# Fitting a nanobody to the strands of a tail fiber assembly protein

How does a binder grip a surface that is part oily and part acidic? On this tail fiber assembly protein from Enterobacterales, short strands display proline, leucine and aromatic rings beside aspartate and glutamate, and a neighbouring loop adds more negative charge. Covering the nonpolar groups can pay well, but stripping water from a carboxylate is costly unless the binder supplies a polar partner.

All structures and binding outcomes here are computed predictions, and none is a measurement.

The target: MEILNVKNPQFTAAGGIDCEVLTSMGWLPFTAVEDDCESHGRELYHELLAGTWGDVAEYIPPVITAEKLTAQAEATKQRLMLAAEGQIAPLSRAVKFGMATAEEVSQLEAWERYTVLLNRVDCTNPEWPELP

The starting nanobody: QVQLVESGGGLVQAGGSLRLSCAASGYTVGDYNMGWFRQAPGKEREGVAAMLGSNGRTLYADSVKGRFTISRDKGKNTVYLQMDSLKPEDTATYYCAATGTGNSYFGFDQWGQGTQVTVSS

The two are predicted to dock like this:
């Protein structure tokens, strides 16, 4: 990547540096990190730390609202439910056809109990059940 | 496997609006930088709008500032491009792109297949 100009550098929470780079495709966002797999990325990181492209602005933590936290919990609940359903489906078929081992029967019950608890999680104040 | 799927393109009269969507899979919107690029026949691909994953800061090409808005919905794992006051010169194939997981710090290397936007005069 050929970099023609750099502006607006700012630290990230993880210690990288966000910036905007001017390229043949226009201004693009770039996140410079010390351990970039490309030499151009590592070089830009060090140039930014050295002040070559101006002072690097401090990291500003995001403000996370209660509504955003609830939405994140709802997404987590849906993801965990889908994963649990994936565990249950083959175990249920094994039981249905009389092919389940004692361990598979026990595992099915554990996963089913987990989904009951998971469905009841209050996403405004979540307490996640332990995985079986 | 990262997949980016664009939708919402079509034919529209000058002055009209379209909203493009980019649904991501195998890739979490918000973890990496994402953007919209366009390419008209016989022209080089150009960046249109982009968003920093870390803080949501947006960038726009001068030709679209004030008319186009990039946004994201992390819950739907989707990035949008709202295009208002469309002009015939906005006619192009529009691509959603993201920084890659293996080279995510270097540049855009994950691309969708593109969606056609045609603005009639």
């Amino acid at each position: 990547m050929e970099i023609l100009n750099v502006k607006n550098p700012q630290f990230t929470a993880a210690g990288g540096i966000d910036c905007e780079v001017l390229t043949s495709m226009g201004w693009l966002p770039f996140t410079a990190v010390e351990d970039d797999c490309e030499s151009h990325g590592r070089e830009l990181y060090h140039e930014l730390l050295a002040g070559t492209w101006g002072d690097v602005a401090e990291y500003i933590p995001p403000v996370i609202t209660a509504e955003k936290l609830t939405a994140q919990a709802e997404a987590t609940k849906q993801r965990l439910m889908l994963a649990a359903e994936g565990q249950i489906a083959p175990l249920s078929r094994a039981v249905k056809f009389g092919m389940a081992t004692a361990e598979e029967v026990s595992q099915l019950e554990a996963w089913e109990r987990y989904t009951v608890l998971l469905n009841r999680v209050d996403c405004t104040n979540p307490e996640w059940p332990e995985l079986p | 496997q990262v997949q980016l799927v664009e939708s919402g393109g079509g034919l529209v009269q000058a002055g009209g609006s379209l909203r493009l969507s980019c649904a991501a899979s195998g890739y979490t919107v918000g973890d990496y930088n994402m953007g919209w690029f366009r390419q008209a026949p016989g022209k080089e691909r150009e960046g249109v709008a982009a968003m920093l994953g870390s803080n949501g800061r947006t960038l726009y090409a001068d030709s679209v500032k004030g008319r186009f808005t990039i946004s994201r919905d992390k819950g739907k794992n989707t990035v949008y491009l709202q295009m208002d006051s469309l002009k015939p010169e906005d006619t192009a194939t529009y691509y959603c792109a993201a920084t890659g997981t293996g080279n995510s710090y270097f540049g855009f290397d994950q691309w969708g297949q593109g969606t056609q936007v045609t603005v009639s005069s």

Numbering runs sequentially along each chain and follows no antibody scheme. Substitutions are always in the nanobody, and each design is compared with the template, the best sequence up to that point.

## CDR1 and CDR2 at the strands

The first design, S54G, removes a CDR2 serine that hydrogen-bonds to the target's Asp18. Binding is predicted to be weaker than in the template. The variant has no reliable docked position, perhaps because glycine both gives up the hydroxyl and loosens the loop.

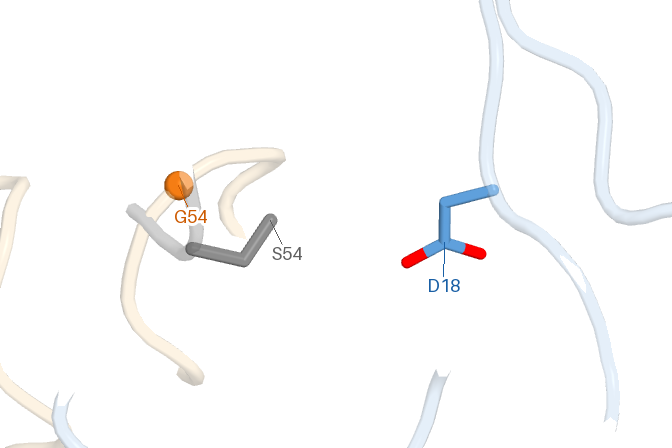
S54G beside the target's Asp18, with the old side chain in gray, the new in orange and target residues in blue. In every panel, a dashed line is a polar contact in that particular model; only those that persist from model to model count as bonds in the text.

N33L replaces a CDR1 asparagine that rests on the target's Pro29 and hydrogen-bonds to its Thr31. Relative to the template, this design is expected to bind worse, and its placement is uncertain. Leucine is similar in size but cannot make that hydrogen bond, a likely cause.

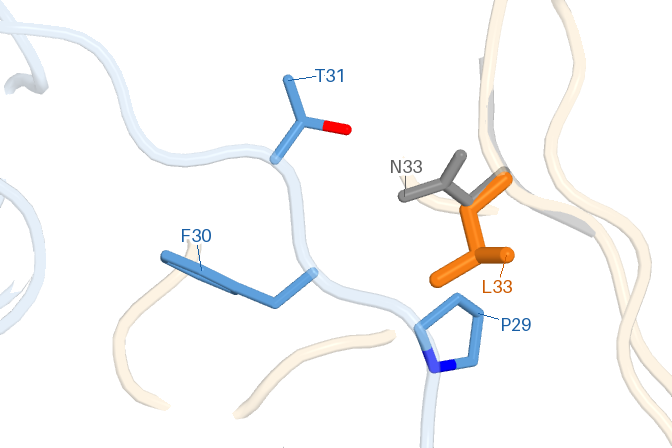
N33L overlaid on the template's pose, near the target's Pro29, Phe30 and Thr31.

L59E puts an acid in place of a CDR2 leucine lying against the target's Glu20, Trp27, Leu28 and Pro29. Predicted affinity falls, and no convincing complex emerges. A carboxylate is probably unwelcome on a mostly nonpolar patch with another acid next door.

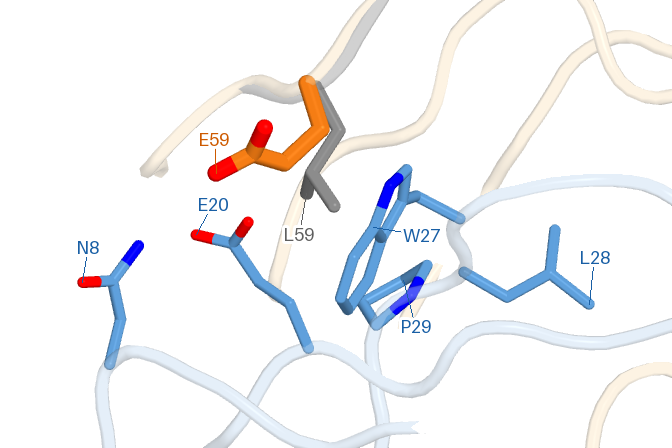
L59E overlaid near the target's Glu20, Trp27, Leu28 and Pro29.

R57V exchanges the CDR2 arginine, which forms a salt bridge with the target's Glu20, for valine. The nanobody is expected to underperform the template. Its pose is unresolved, but valine plainly has neither the charge nor the length for that bridge.

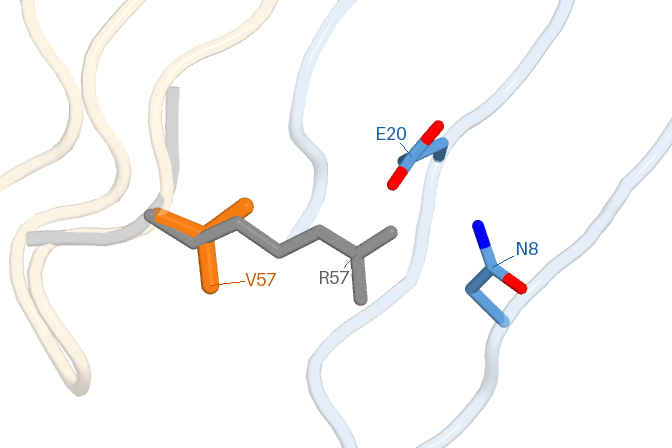
R57V overlaid near the target's Asn8 and Glu20.

L59S tries a small, uncharged polar residue on the patch around the target's Trp27 and Pro29. The modelled association is weaker than the template's, with no dependable pose. Since serine brings no charge, losing leucine's nonpolar bulk seems to be damaging in itself.

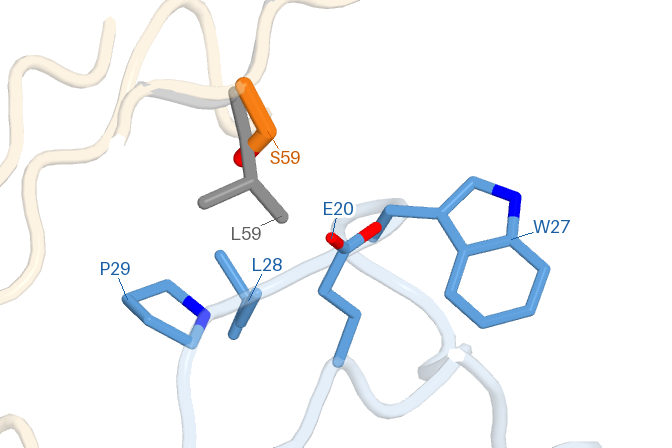
L59S overlaid near the target's Glu20, Trp27, Leu28 and Pro29.

R57N offers the target's Glu20 an amide in place of arginine. This design is predicted to bind worse than the template and does not dock convincingly. Asparagine can donate hydrogen bonds, but it is probably too short, and it is neutral.

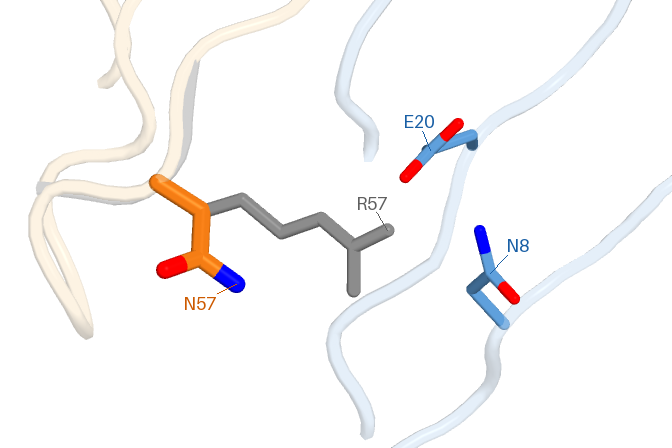
R57N overlaid near the target's Asn8 and Glu20.

L52M changes a CDR2 leucine that touches the target's Asp18 and Pro29. Computed affinity rises, and this design becomes the template. Methionine keeps both contacts and also reaches the target's Cys19, suggesting that a longer, flexible side chain fills space that leucine leaves empty.

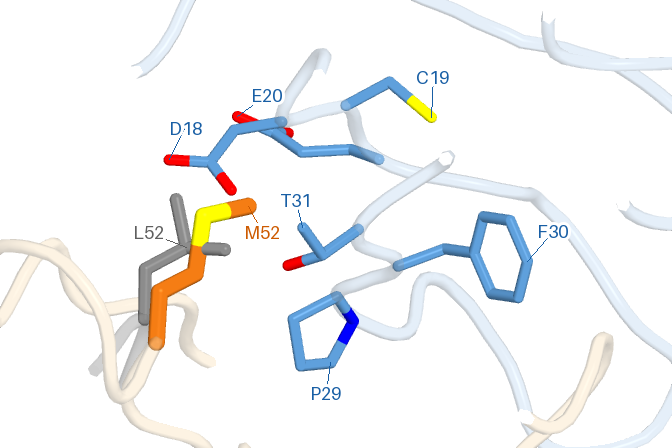
L52M with the target's Asp18, Cys19, Glu20 and Pro29.

L59F places an aromatic ring where leucine meets the target's Trp27 and its neighbours. The prediction has it underperforming the template, without a trustworthy pose. Together with the glutamate and serine results, this suggests that position 59 needs leucine's size and shape as well as its nonpolar character.

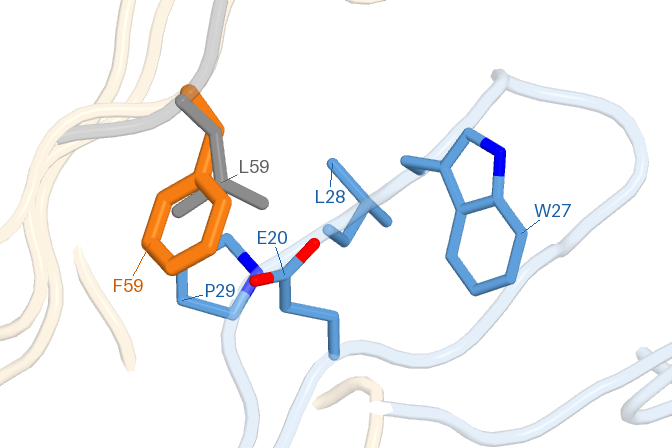
L59F with the target's Glu20, Trp27, Leu28 and Pro29.

R57T removes an arginine that, in the current template, supplements its salt bridge to the target's Glu20 with hydrogen bonds to Gln10 and the backbone of Asn8. Predicted binding is weaker, and the docking is uncertain. A short hydroxyl side chain presumably cannot span these partners.

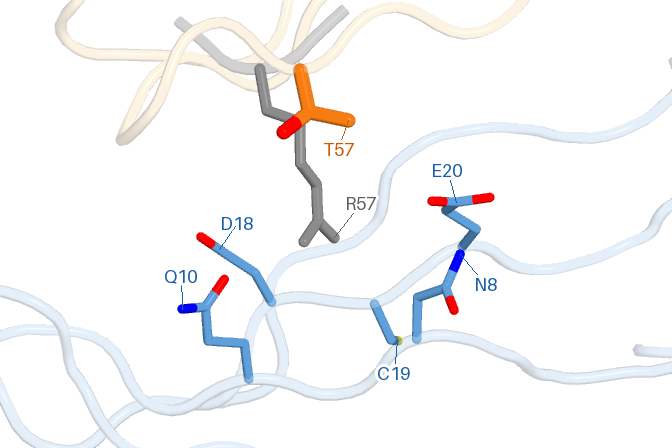
R57T with the target's Asn8, Gln10 and Glu20.

## CDR3 and the acidic loop

N33D+N103G alters both the asparagine at the target's Pro29 and Thr31 and a CDR3 asparagine resting on the target's Asp36. Relative to the template, the pair is predicted to bind far worse, and no credible pose remains. Added negative charge and a floppier CDR3 are both plausible causes, which this design cannot separate.

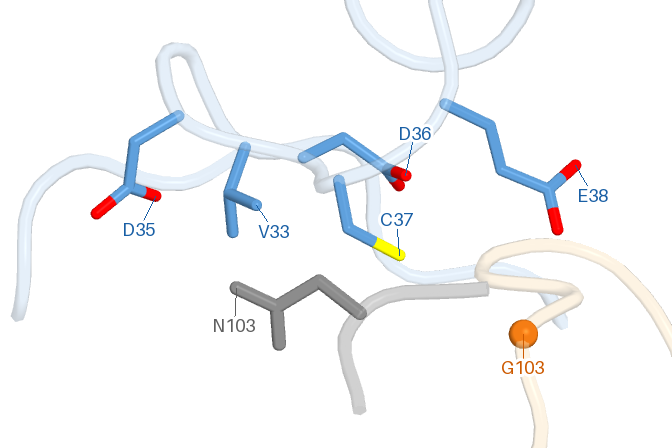
N103G, from N33D+N103G, overlaid near the target's Asp36, Cys37 and Glu38.

Y105R swaps a CDR3 tyrosine that leans on the target's Ile3 for arginine. Affinity is expected to increase, and the substitution joins L52M in the template. Arg105 makes a backbone-mediated hydrogen bond with the target's Asp36. The nanobody's Ser104 now also hydrogen-bonds to Asp36, and its Phe106 gains contact with the target's Phe30 and His40. The benefit may come from CDR3 settling differently, helped by a positive charge near the acidic loop.

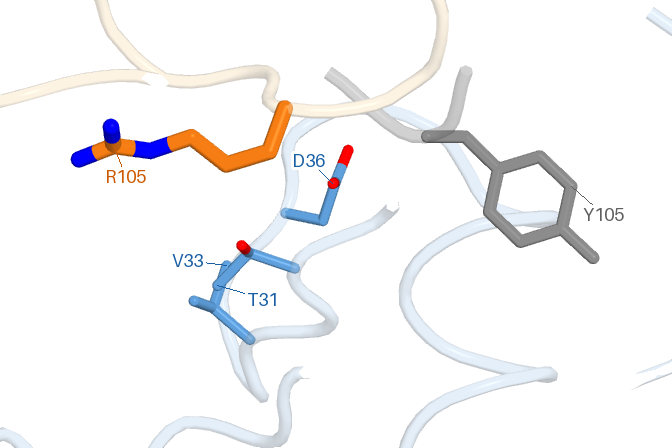
Y105R, with the earlier nanobody overlaid on the new pose, near the target's Thr31, Val33 and Asp36.

## Around Pro29 and Phe30

M52I substitutes isoleucine for the methionine that spans the target's Asp18, Cys19 and Pro29. This design is predicted to underperform the template. Isoleucine retains Asp18 and Pro29 but, like the original leucine, misses Cys19, so reach appears to matter here.

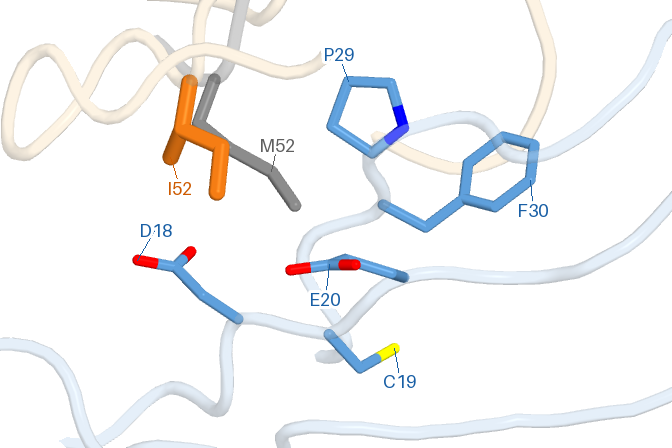
M52I with the target's Asp18, Cys19 and Pro29.

S104W greatly enlarges a CDR3 serine that hydrogen-bonds to the target's Asp36 and touches its Glu38. The computed interaction is weaker than the template's. Tryptophan lies against the target's Phe30 instead, and the nanobody's Phe106 loses contact with the target's His40. The new aromatic contact apparently does not repay the lost hydrogen bond and disturbed packing.

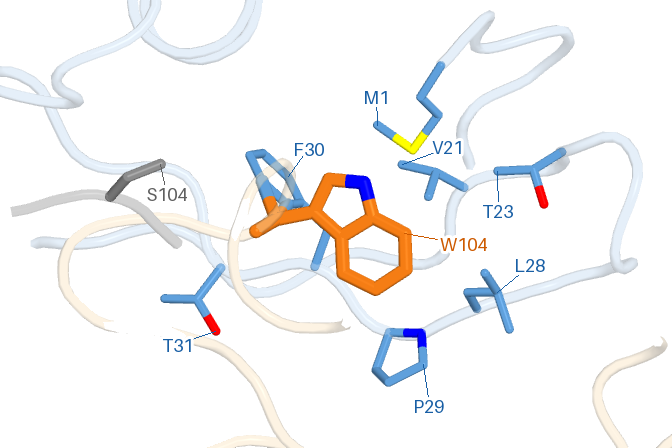
S104W, with the earlier nanobody overlaid on the new pose, near the target's Leu28, Pro29 and Phe30.

N33L+N103A removes the amide at the target's Pro29 and Thr31 along with the CDR3 amide, which now touches the target's Cys37. The design is expected to bind far worse than the template and has no reliable pose. N33L alone was unfavorable in an earlier template, so it probably contributes, but the share due to N103A is unknown.

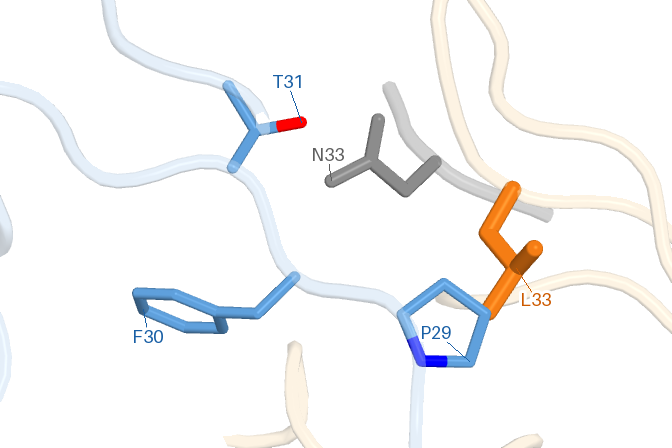
N33L, from N33L+N103A, with the target's Pro29, Phe30 and Thr31.

N33S+F106Y shortens that same CDR1 asparagine and adds a hydroxyl to a CDR3 phenylalanine contacting the target's Met1, Ile3, Phe30, His40 and Gly41. Predicted affinity decreases. Tyr106 keeps all of those contacts, while Ser33 stays on Pro29 but loses the hydrogen bond to Thr31. That loss is the visible suspect, although a cost from the tyrosine cannot be excluded.

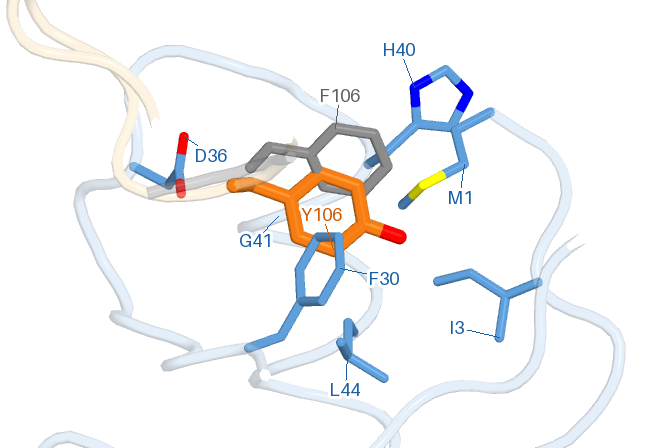
F106Y, from N33S+F106Y, with the target's Met1, Ile3, Phe30, His40 and Gly41.

## The CDR2 face and the base of CDR3

R57Q tests a longer amide in place of the arginine linking the target's Asn8, Gln10 and Glu20. The modelled nanobody underperforms the template. Glutamine only grazes Glu20 and makes neither hydrogen bond. As with valine, asparagine and threonine, the likely problem is the loss of arginine's reach and charge together.

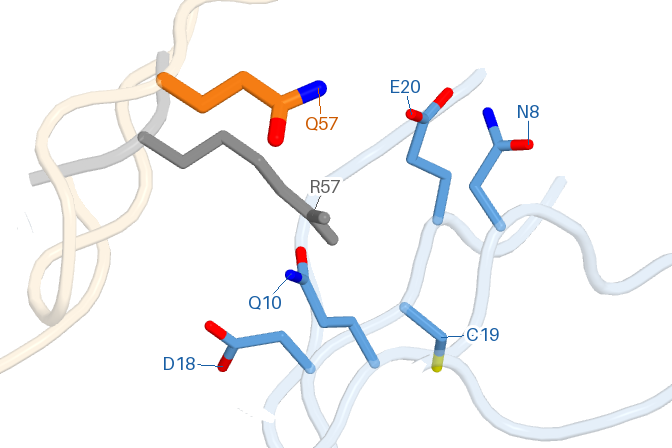
R57Q with the target's Asn8, Gln10 and Glu20.

M52F+G100E puts a ring where methionine meets the target's Asp18, Cys19 and Pro29, and an acid in place of a CDR3 glycine with no persistent target contact. Binding is predicted to be far stronger than in the template, and both substitutions are kept.

Phe52 touches the same residues as methionine, and Glu100 makes no lasting contact. Elsewhere, the nanobody's Asn55 gains the target's Pro62, and its Ser104 meets the target's Phe30 and hydrogen-bonds to His40, while its Phe106 leaves the target's Met1. A rigid ring might fit more snugly, or glutamate might reshape CDR3, but the contacts do not settle which substitution is responsible.

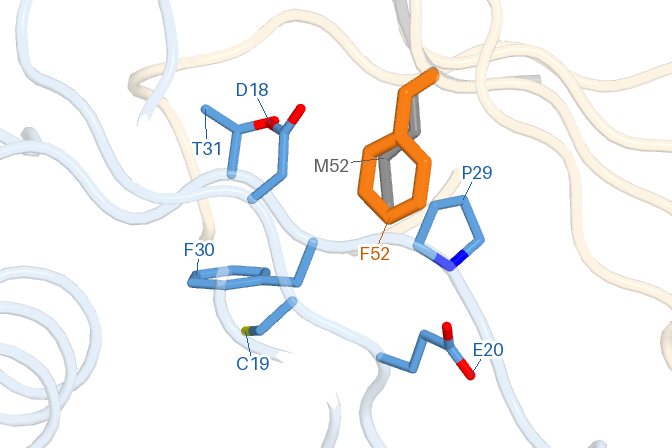
M52F, from M52F+G100E, with the target's Asp18, Cys19 and Pro29.

## The whole interface

The best design overall carries L52F+G100E+Y105R relative to the start. It is predicted to bind far better than the starting nanobody, with moderate confidence in the modelled interface.

Its sequence: QVQLVESGGGLVQAGGSLRLSCAASGYTVGDYNMGWFRQAPGKEREGVAAMFGSNGRTLYADSVKGRFTISRDKGKNTVYLQMDSLKPEDTATYYCAATETGNSRFGFDQWGQGTQVTVSS

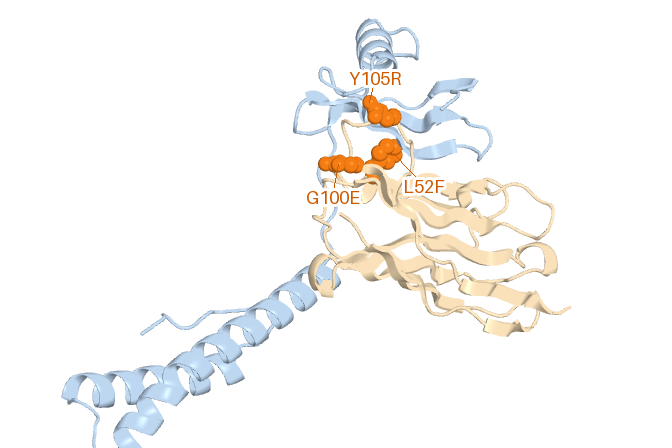
The final complex, with the target in pale blue, the nanobody in pale orange and side chains that differ from the start as orange spheres.

## What this target wants

The predictions favor nonpolar cover over the target's Pro29, supplied by the nanobody's Ala50, Phe52, Leu59 and Phe108. Position 59 does best with leucine, and position 52 with a side chain that reaches the target's Cys19: methionine, or phenylalanine, which was tested only alongside G100E. The framework contributes too, with Phe37 on the target's Met25 and Leu28 and a backbone hydrogen bond from Gly47 to Met25, though neither position was varied.

Around this core, the models favor well-matched polar partners: the nanobody's Asn33 for the target's Thr31, Ser54 for Asp18, and Arg57 for Glu20, Gln10 and the Asn8 backbone. In CDR3 they favor the small Ser104, hydrogen-bonded to the target's Asp36 and His40, and Arg105, which forms a salt bridge with the target's Glu38 in the final model.

The predictions argue against shorter, neutral residues at 57, polar or aromatic ones at 59, glycine at 54 and tryptophan at 104. Replacing Asn33 is also disfavored, most heavily when the nanobody's Asn103 is changed with it.